# Designing a minibinder against an MmgE/PrpD family protein

The target is an MmgE/PrpD family protein from a Deltaproteobacteria bacterium.

Target sequence: MPDVLHVPPHTEGLTEDQVGDIGLMGLCAFAAGDNVMTGLCARALNPNITTSQRDWARVMLLAALDHLRSSPPPAPTITAKITARGPRSTVPNNAGAVDATVYVDGRHVGDCTLLPRQYDGRLDVWGELDHWADDSLRTALDAGTLSADDVVEAVIAADR

Starting binder sequence: NLRRLKNLKRKAMKRYKKMIKELKEELKNSENPEEIKEQIAFEKALFSFLFKIIDKKIEEAEQ

Predicted structure:
């Protein structure tokens, strides 16, 4: 006999936007291993706790969200330096290949090699992650410190 | 940003699967298996809802 009922998260008293914000905040915190924030977001939607406990969690989260909108954290500065091109690069059989070092707020995080896309020549990532990013850069990408798009834009800017 | 949302979903799903796997391992040796079963059911319900939220955000970003 099933003794556990599937009870949907409790969203009464929240707008659709607030539910979305709390949900995204919870997933971000969960992915980052922030157990405190993950738990707070879960409590804000938990059907199995008291209304007072749920409301307290919601007040804290909505205040934090409002603070973030009023004082957003500064975006990190992603830059790159070109270290080799074409035959002198890690991919010497591609004349358009570009090796680069990548920095986050001036700190070196790793190295990569980008190739020009066949149809327009724009530098881009290629293959699997370990084909174009070294171990250090892969670690930073997996941690969410920067995205592949950030790397591409930084290298393109440096290539000019 | 669509790529950022997709990356977030991938990371969250990977961590979620690990959490469920660890809870199922804990269940094998638990002195209180019903409590762990209830936790697994709760986590599955919560994350099903959270993944629907991010899927909606991804769909909106694709337009």
């Amino acid at each position: 006999m099933p003794d556990v009922l599937h009870v949907p998260p409790h969203t009464e008293g929240l707008t659709e936007d607030q539910v979305g914000d709390i949900g995204l905040m919870g997933l971000c915190a969960f992915a980052a291993g922030d157990n405190v924030m993950t738990g707070l977001c879960a409590r804000a939607l938990n059907p199995n706790i008291t209304t007072s406990q749920r409301d307290w969690a919601r007040v804290m989260l909505l205040a934090a969200l409002d603070h973030l909108r009023s004082s957003p954290p500064p975006a990190p500065t992603i830059t790159a330096k070109i270290t080799a091109r074409g035959p002198r690069s890690t991919v010497p059989n591609n004349a358009g290949a570009v090796d680069a070092t990548v920095y986050v707020d001036g700190r070196h995080v790793g190295d990569c090699t980008l190739l020009p896309r066949q149809y327009d020549g724009r530098l881009d990532v290629w293959g699997e992650l370990d084909h174009w990013a070294d171990d250090s850069l892969r670690t930073a990408l997996d941690a969410g410190t920067l995205s592949a798009d950030d790397v591409v834009e930084a290298v393109i800017a440096a290539d000019r | 940003n669509l790529r950022r949302l997709k990356n977030l979903k991938r990371k969250a799903m990977k961590r979620y699967k690990k959490m469920i796997k660890e809870l199922k391992e804990e269940l094998k040796n638990s002195e209180n298996p019903e409590e762990i079963k209830e936790q697994i059911a709760f986590e599955k319900a919560l994350f099903s809802f959270l993944f629907k939220i991010i899927d909606k955000k991804i769909e909106e970003a694709e337009q």

All structures and binding changes here come from computer prediction, not from laboratory measurement.

## 1. N1H + L8A

Does N1H + L8A bring about stronger predicted binding than the starting design, our first incumbent? No, predicted binding weakens sharply. Binder L8, in the first helix, rests against target L27 and C28, while binder N1 only grazes target D149. The mutant cannot be placed reliably on the target. Shrinking leucine to alanine plausibly empties a hydrophobic contact, though the two mutations are not tested apart.

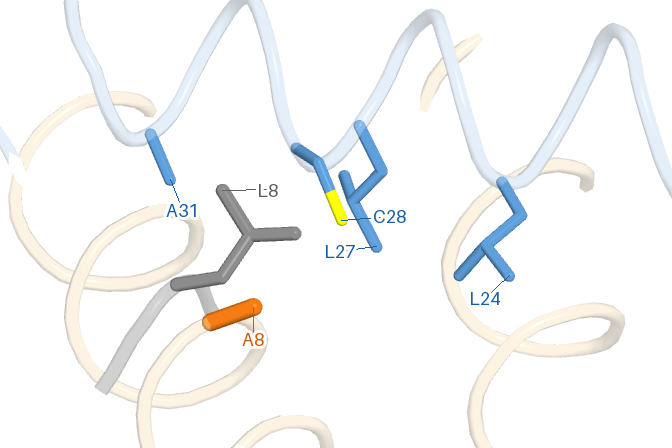
L8A is shown with target L24, L27, C28 and A31, with the old side chain gray, the new one orange and target residues blue. Here and below, any dashes link polar atoms that lie close in one sampled model; some don't hold up in repeat predictions, and the text doesn't count them.

## 2. R4E + F47E + F49L

How does R4E + F47E + F49L change predicted binding? It erodes it severely. In the incumbent, binder R4 forms a salt bridge with target D150. On the second helix, binder F47 covers target L27 and F30, and binder F49 meets target P9, T11, V19 and L45. No dependable complex emerges for the mutant. Reversing a paired charge, putting an acid against hydrophobic residues and trimming a ring could each be costly.

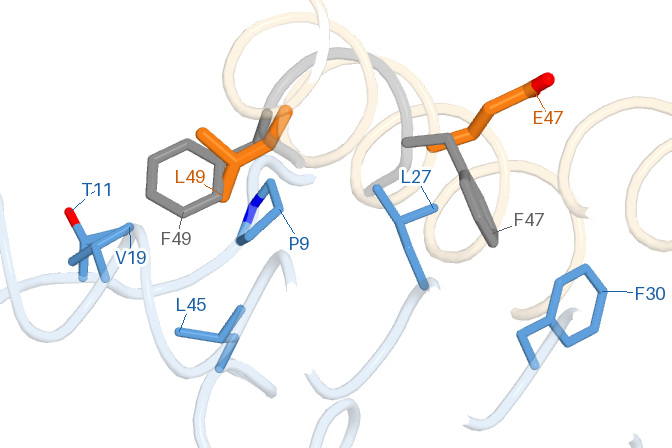
F49L and F47E appear with target P9, T11, V19, L27, F30 and L45.

## 3. N1L + R10D

What happens to modelled binding in the N1L + R10D mutant? It likely drops a long way. Binder N1 and R10 only brush target D149 and D142, respectively, and neither replacement keeps a steady contact. Binder K57 gains a contact with target G20. These small shifts do not explain so large a loss, although an aspartate near target D142 may be repelled.

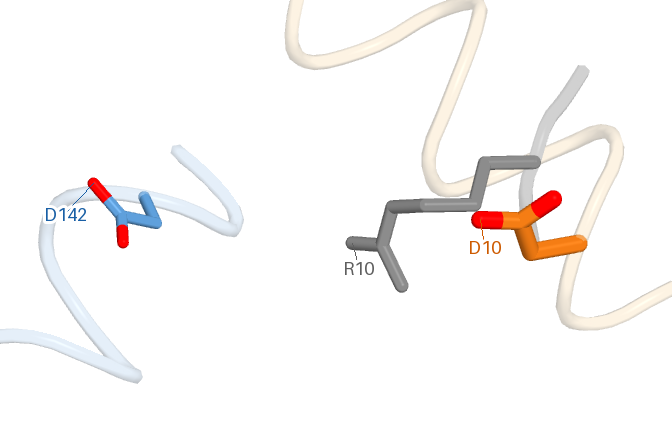
R10D is drawn with target D142.

## 4. A45S + I54L

Is A45S + I54L predicted to hold the target more firmly than the incumbent does? Yes, more firmly. Binder A45, in the second helix, lightly touches target H6 and V7 in the N-terminal loop. Serine adds a hydroxyl that hydrogen-bonds to the backbone of target V7, a good match for a loop with exposed peptide groups. Binder L54 keeps the isoleucine's contact with target L27 but not with L24. Either mutation may supply the gain, and both enter the incumbent.

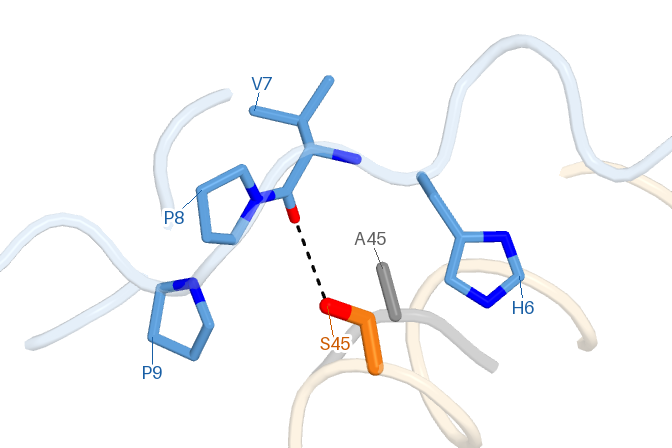
A45S is shown beside target H6, V7, P8 and P9.

## 5. L5V + S45L + K57R

Would L5V + S45L + K57R tighten or loosen the predicted grip? Loosen it, and greatly. Binder L5 skims target L24, binder K57 lies against target G20 and L24, and binder S45 makes its backbone hydrogen bond. The mutant's placement is uncertain. Leucine at 45 cannot make that bond and may crowd the loop, but the other mutations could share the blame.

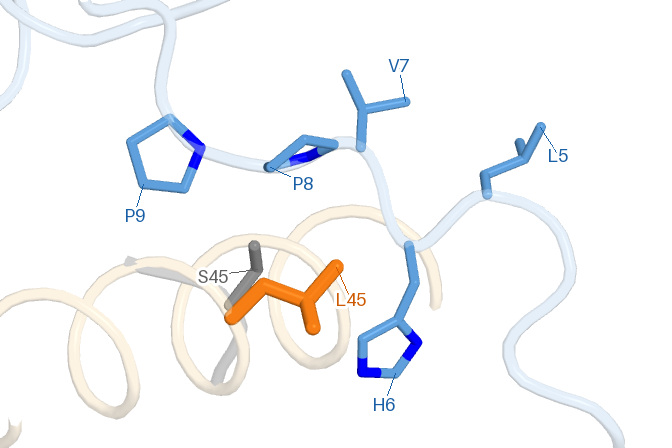
S45L is overlaid on the earlier design's pose, with target L5, H6, V7, P8 and P9.

## 6. N1S + R15K + L54I

How does N1S + R15K + L54I fare against the incumbent in prediction? It fares worse. Binder position 1 stays out of steady contact. Like the arginine, binder K15 hydrogen-bonds to the backbone of target F30 and lies against F30 and A31, and binder I54 still meets target L27. Elsewhere, binder R3 loses its packing on target D149, and binder F51 leaves target L27. Conservative swaps may disturb other contacts while keeping their own.

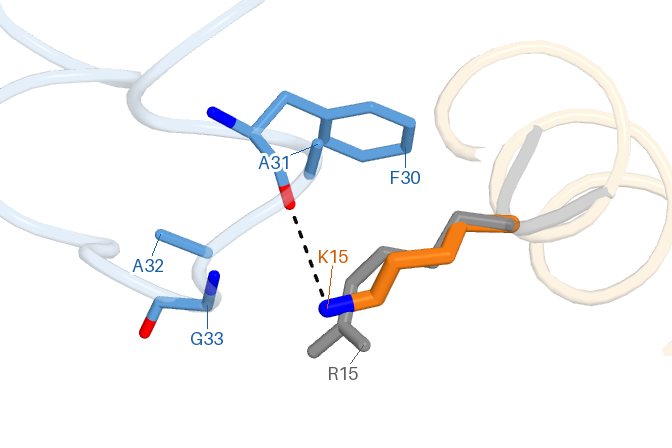
R15K is shown with target F30, A31, A32 and G33, with the old binder overlaid on the new pose.

## 7. K57M

Does K57M bring about stronger predicted binding? No, it weakens. Methionine lies against target G20 and L24 just as the binder's lysine does, but binder I53 loses touch with target V19. Lysine's hydrocarbon stem may already supply the packing available here, while its positive tip may suit this acidic target.

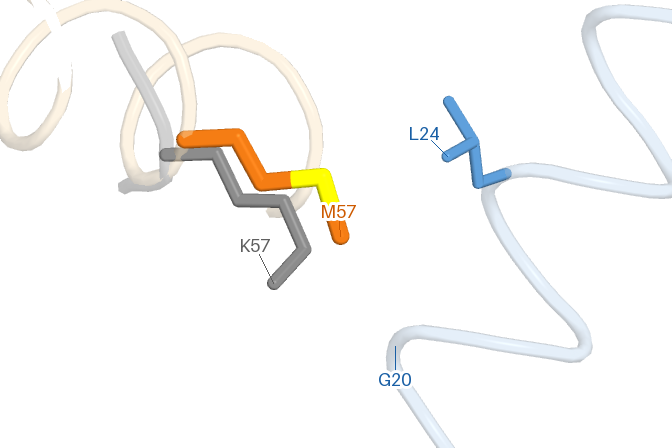
K57M is drawn with target G20 and L24.

## 8. L46V + F49R + F51E

What does L46V + F49R + F51E do to computed binding? It erodes it badly. These second-helix residues all make largely nonpolar contacts: binder L46 with target A42, binder F49 with target P9, T11 and V19, and binder F51 with target L27. The model finds no trustworthy arrangement for the mutant. Replacing two rings with charges probably makes this face costly to bury, and the shorter valine may add to the loss.

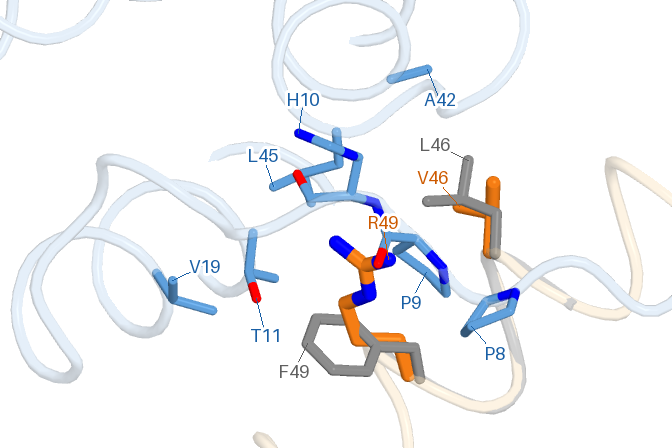
F49R and L46V are overlaid on the earlier design's pose, with target residues including P9, T11, V19, A42 and L45.

## 9. M19L + F47W + F51Y

What happens to predicted binding with M19L + F47W + F51Y? It likely falls steeply. Binder L19 still touches target F30, and binder Y51 still touches target L27. Binder W47 keeps target L27 and F30 and also reaches G26 and T38, while binder I53 loses target V19. Touching more residues need not mean fitting better: the larger ring may push the helix out of place, though no mutation is isolated here.

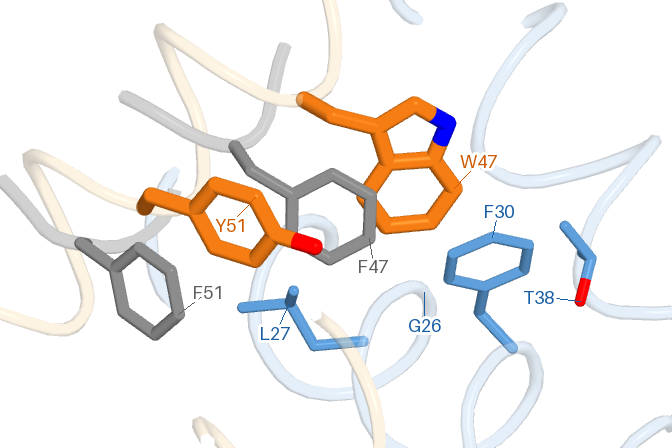
F47W and F51Y appear with target G26, L27, F30 and T38.

## 10. A12Y

Is the target expected to be bound more firmly with A12Y? No, far less firmly. Binder A12, in the first helix, just grazes target L27, F30 and A31. With tyrosine there, the model cannot settle on a complex. The alanine's light contact probably marks a narrow gap between helices, too tight for an aromatic ring.

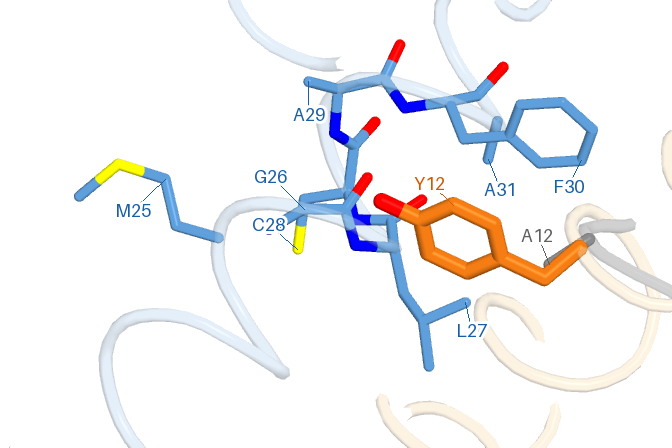
A12Y is overlaid on the earlier design's pose, with target residues including L27, F30 and A31.

## 11. K11S + F49V

Would K11S + F49V tighten or loosen the modelled grip? Loosen it drastically. Binder K11 lies against target A31 and G144 and hydrogen-bonds to the G144 backbone, while binder F49 covers target P9, T11 and V19. No reliable binding mode is found for the mutant. Both replacements are much shorter and probably fail to reach their partners, but their costs cannot be separated.

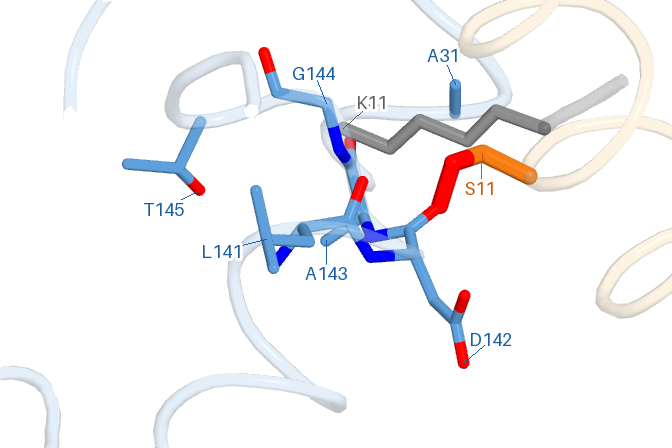
K11S is shown with target residues including A31, D142 and G144.

## 12. L46H

How does L46H compare with the incumbent in predicted binding? It fares better. Both leucine and histidine at this binder position rest on target A42, so the contacts do not explain the gain. A flat, partly polar ring may suit this spot better than a branched hydrocarbon. L46H is carried forward.

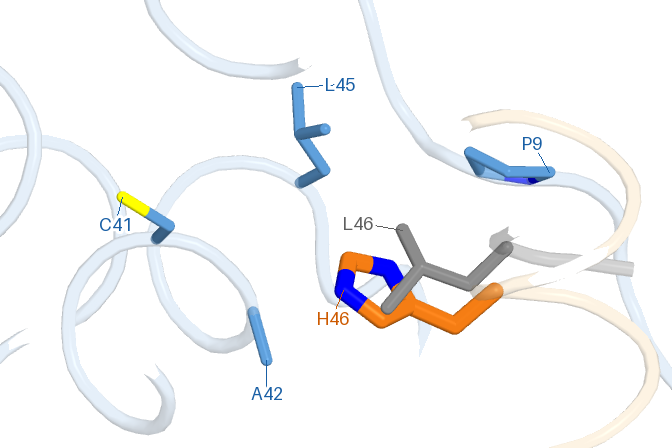
L46H is drawn with target P9, C41, A42 and L45.

## 13. K11R + A12N + F42N

Does K11R + A12N + F42N strengthen predicted binding? No, it weakens it. Binder R11 sits more fully against target A31 than the lysine does. Binder N12 presses on target L27 and hydrogen-bonds to its backbone. Binder N42 trades the phenylalanine's packing on target A42 and N46 for a hydrogen bond to target N48. Meanwhile, binder Y16 loses target F30 and binder F51 loses target L27. The new hydrogen bonds apparently do not repay the lost aromatic packing.

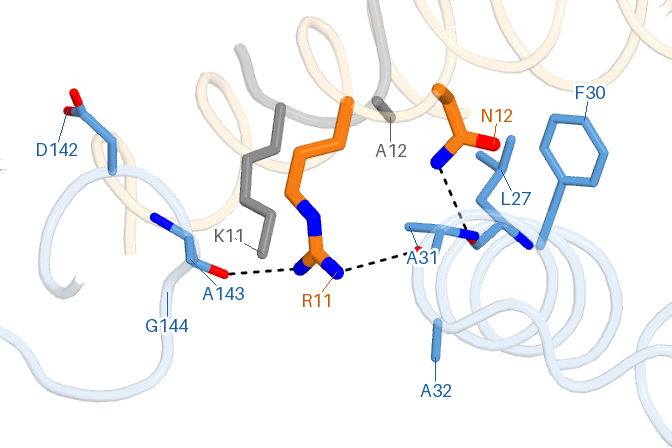
K11R and A12N appear with target residues including L27, F30, A31 and D142.

## 14. K44E

How does K44E change predicted binding? It leaves it about as is. Binder K44, in the second helix, has no steady partner, and glutamate only brushes target H6. Binder I53 also picks up target G20. A side chain on the fringe can evidently reverse its charge at little cost. The incumbent keeps its lysine.

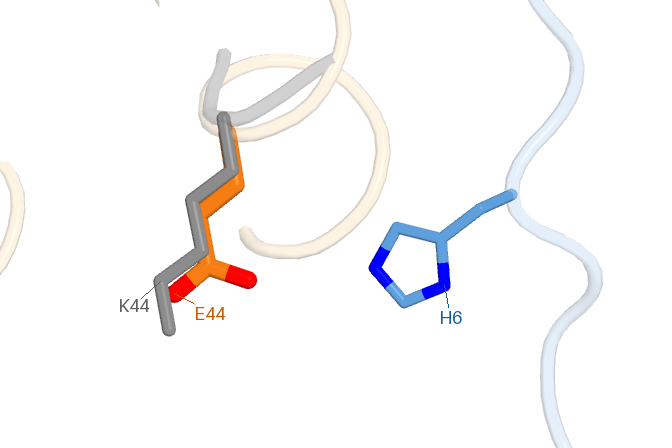
K44E is shown with target H6.

## 15. L27K + S45A + H46Y

What happens to computed binding in the L27K + S45A + H46Y mutant? It likely stays put. Binder position 27 makes no steady contact before or after. Binder S45, which only skims target V7, P8 and P9 in this incumbent, becomes an alanine resting on target H6. Binder Y46 keeps target A42 and adds a hydrogen bond to its backbone. Binder I53 gains target G20, but binder F49 loses target L45 and binder K57 loses target L24. Gains and losses may cancel, and the incumbent stands.

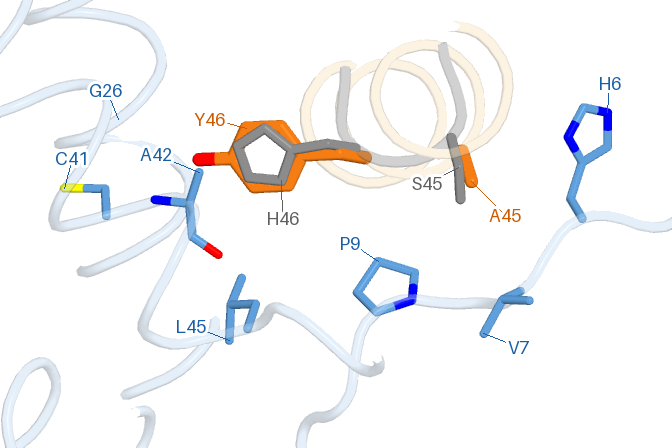
H46Y and S45A are drawn with target residues including H6, V7, P9 and A42.

## 16. A41K + F42Y + K44E

Is A41K + F42Y + K44E predicted to hold the target more firmly than the incumbent does? Yes, more firmly. Binder positions 41 and 44 have no steady partners beforehand, but now K41 brushes target H6 and V7, and E44 meets target P2. Binder Y42 keeps target N46 and exchanges target A42 for V7. Binder M13 and Y16 also gain target M1, and binder S45 gains target L5.

The target's N-terminal loop seems to settle along the binder. Since K44E alone makes little difference, the gain probably needs at least one of the other mutations. All three are kept.

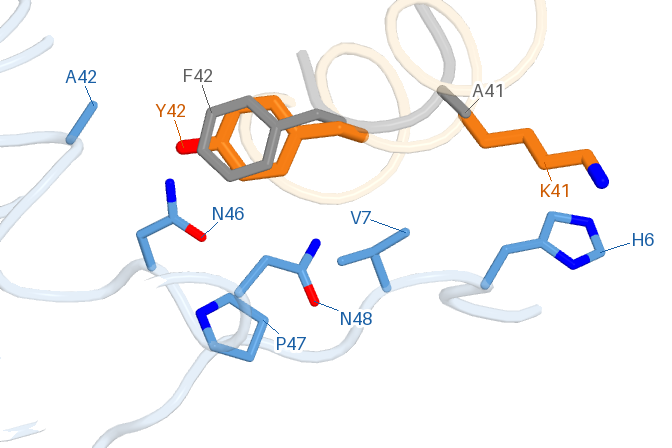
F42Y and A41K appear with target H6, V7, A42, N46, P47 and N48.

## 17. F47L

Would F47L tighten or loosen the predicted grip? Loosen it. Binder F47 spans target L27 and F30, whereas leucine reaches only F30. Binder L8 also loses target L27, and binder M13 and Y16 lose target M1. Binder A12 gains target L27 and binder R10 forms a salt bridge with target E128, but these do not compensate. Hydrophobicity alone seems insufficient without the ring's size and shape.

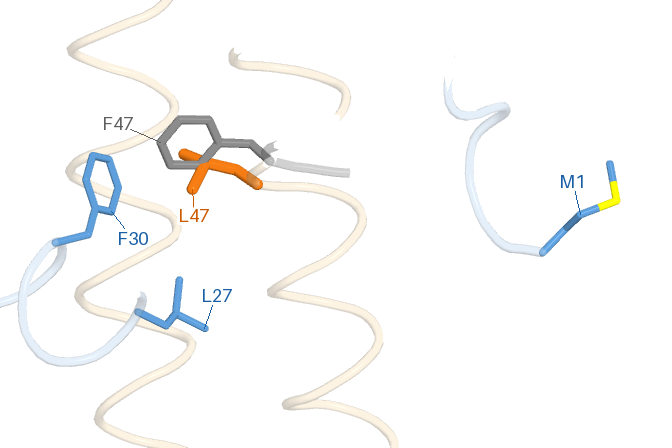
F47L is shown with target M1, L27 and F30.

## 18. F47V

How does F47V fare against the incumbent in prediction? It fares far worse. With valine replacing the binder ring that covers target L27 and F30, no credible complex is found. Valine is shorter than leucine and less comfortable in a helix, which may explain the steeper loss.

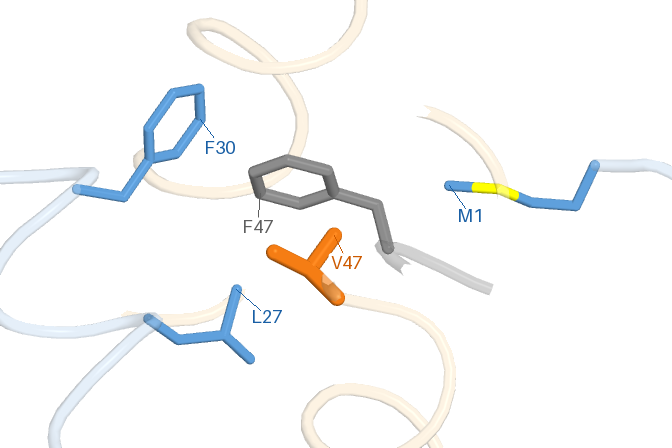
F47V is overlaid on the earlier design's pose, with target M1, L27 and F30.

## What this target wants from a binder

The best design is mutant 16, which carries A41K + F42Y + K44E + A45S + L46H + I54L. It has a confidently modelled interface and is predicted to bind far better than the starting design.

Final binder sequence: NLRRLKNLKRKAMKRYKKMIKELKEELKNSENPEEIKEQIKYEESHFSFLFKILDKKIEEAEQ

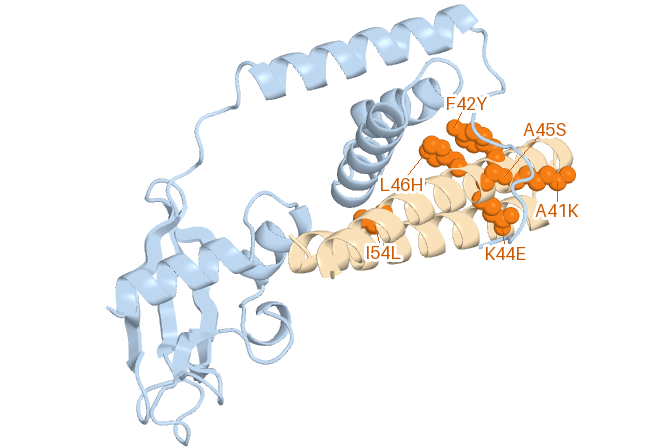
The whole final complex is shown with the target pale blue, the binder pale orange and the side chains that differ from the start as orange spheres.

The predictions favor close hydrophobic packing around target L27 and F30, supplied by binder L8, Y16, M19, F47, L50, F51 and L54. The clearest preferences are phenylalanine at binder position 47 and a small residue such as alanine at 12. Binder F49 covers a second patch at target P9, T11, V19 and L45. Every mutant that replaces it does far worse, though each has other mutations too.

Along the target's N-terminal loop, the predictions favor the combination of binder K41, Y42, E44 and a small residue at 45, where serine can hydrogen-bond to the backbone. Next door, histidine beats leucine at binder position 46, against target A42.

Around the edges, the favored design keeps positive side chains. Binder R3 pairs with target D124 and D149, binder R10 pairs with target D142, and binder R15 hydrogen-bonds to the backbone of target F30. Lysine also outperforms methionine at binder position 57.

The predictions argue against a bulky ring at binder position 12 and a smaller side chain at 47. Less certainly, because the mutations come in groups, they discourage charges on the hydrophobic face, acids in place of the first helix's arginines, alanine at 8, leucine at 45 and tryptophan at 47.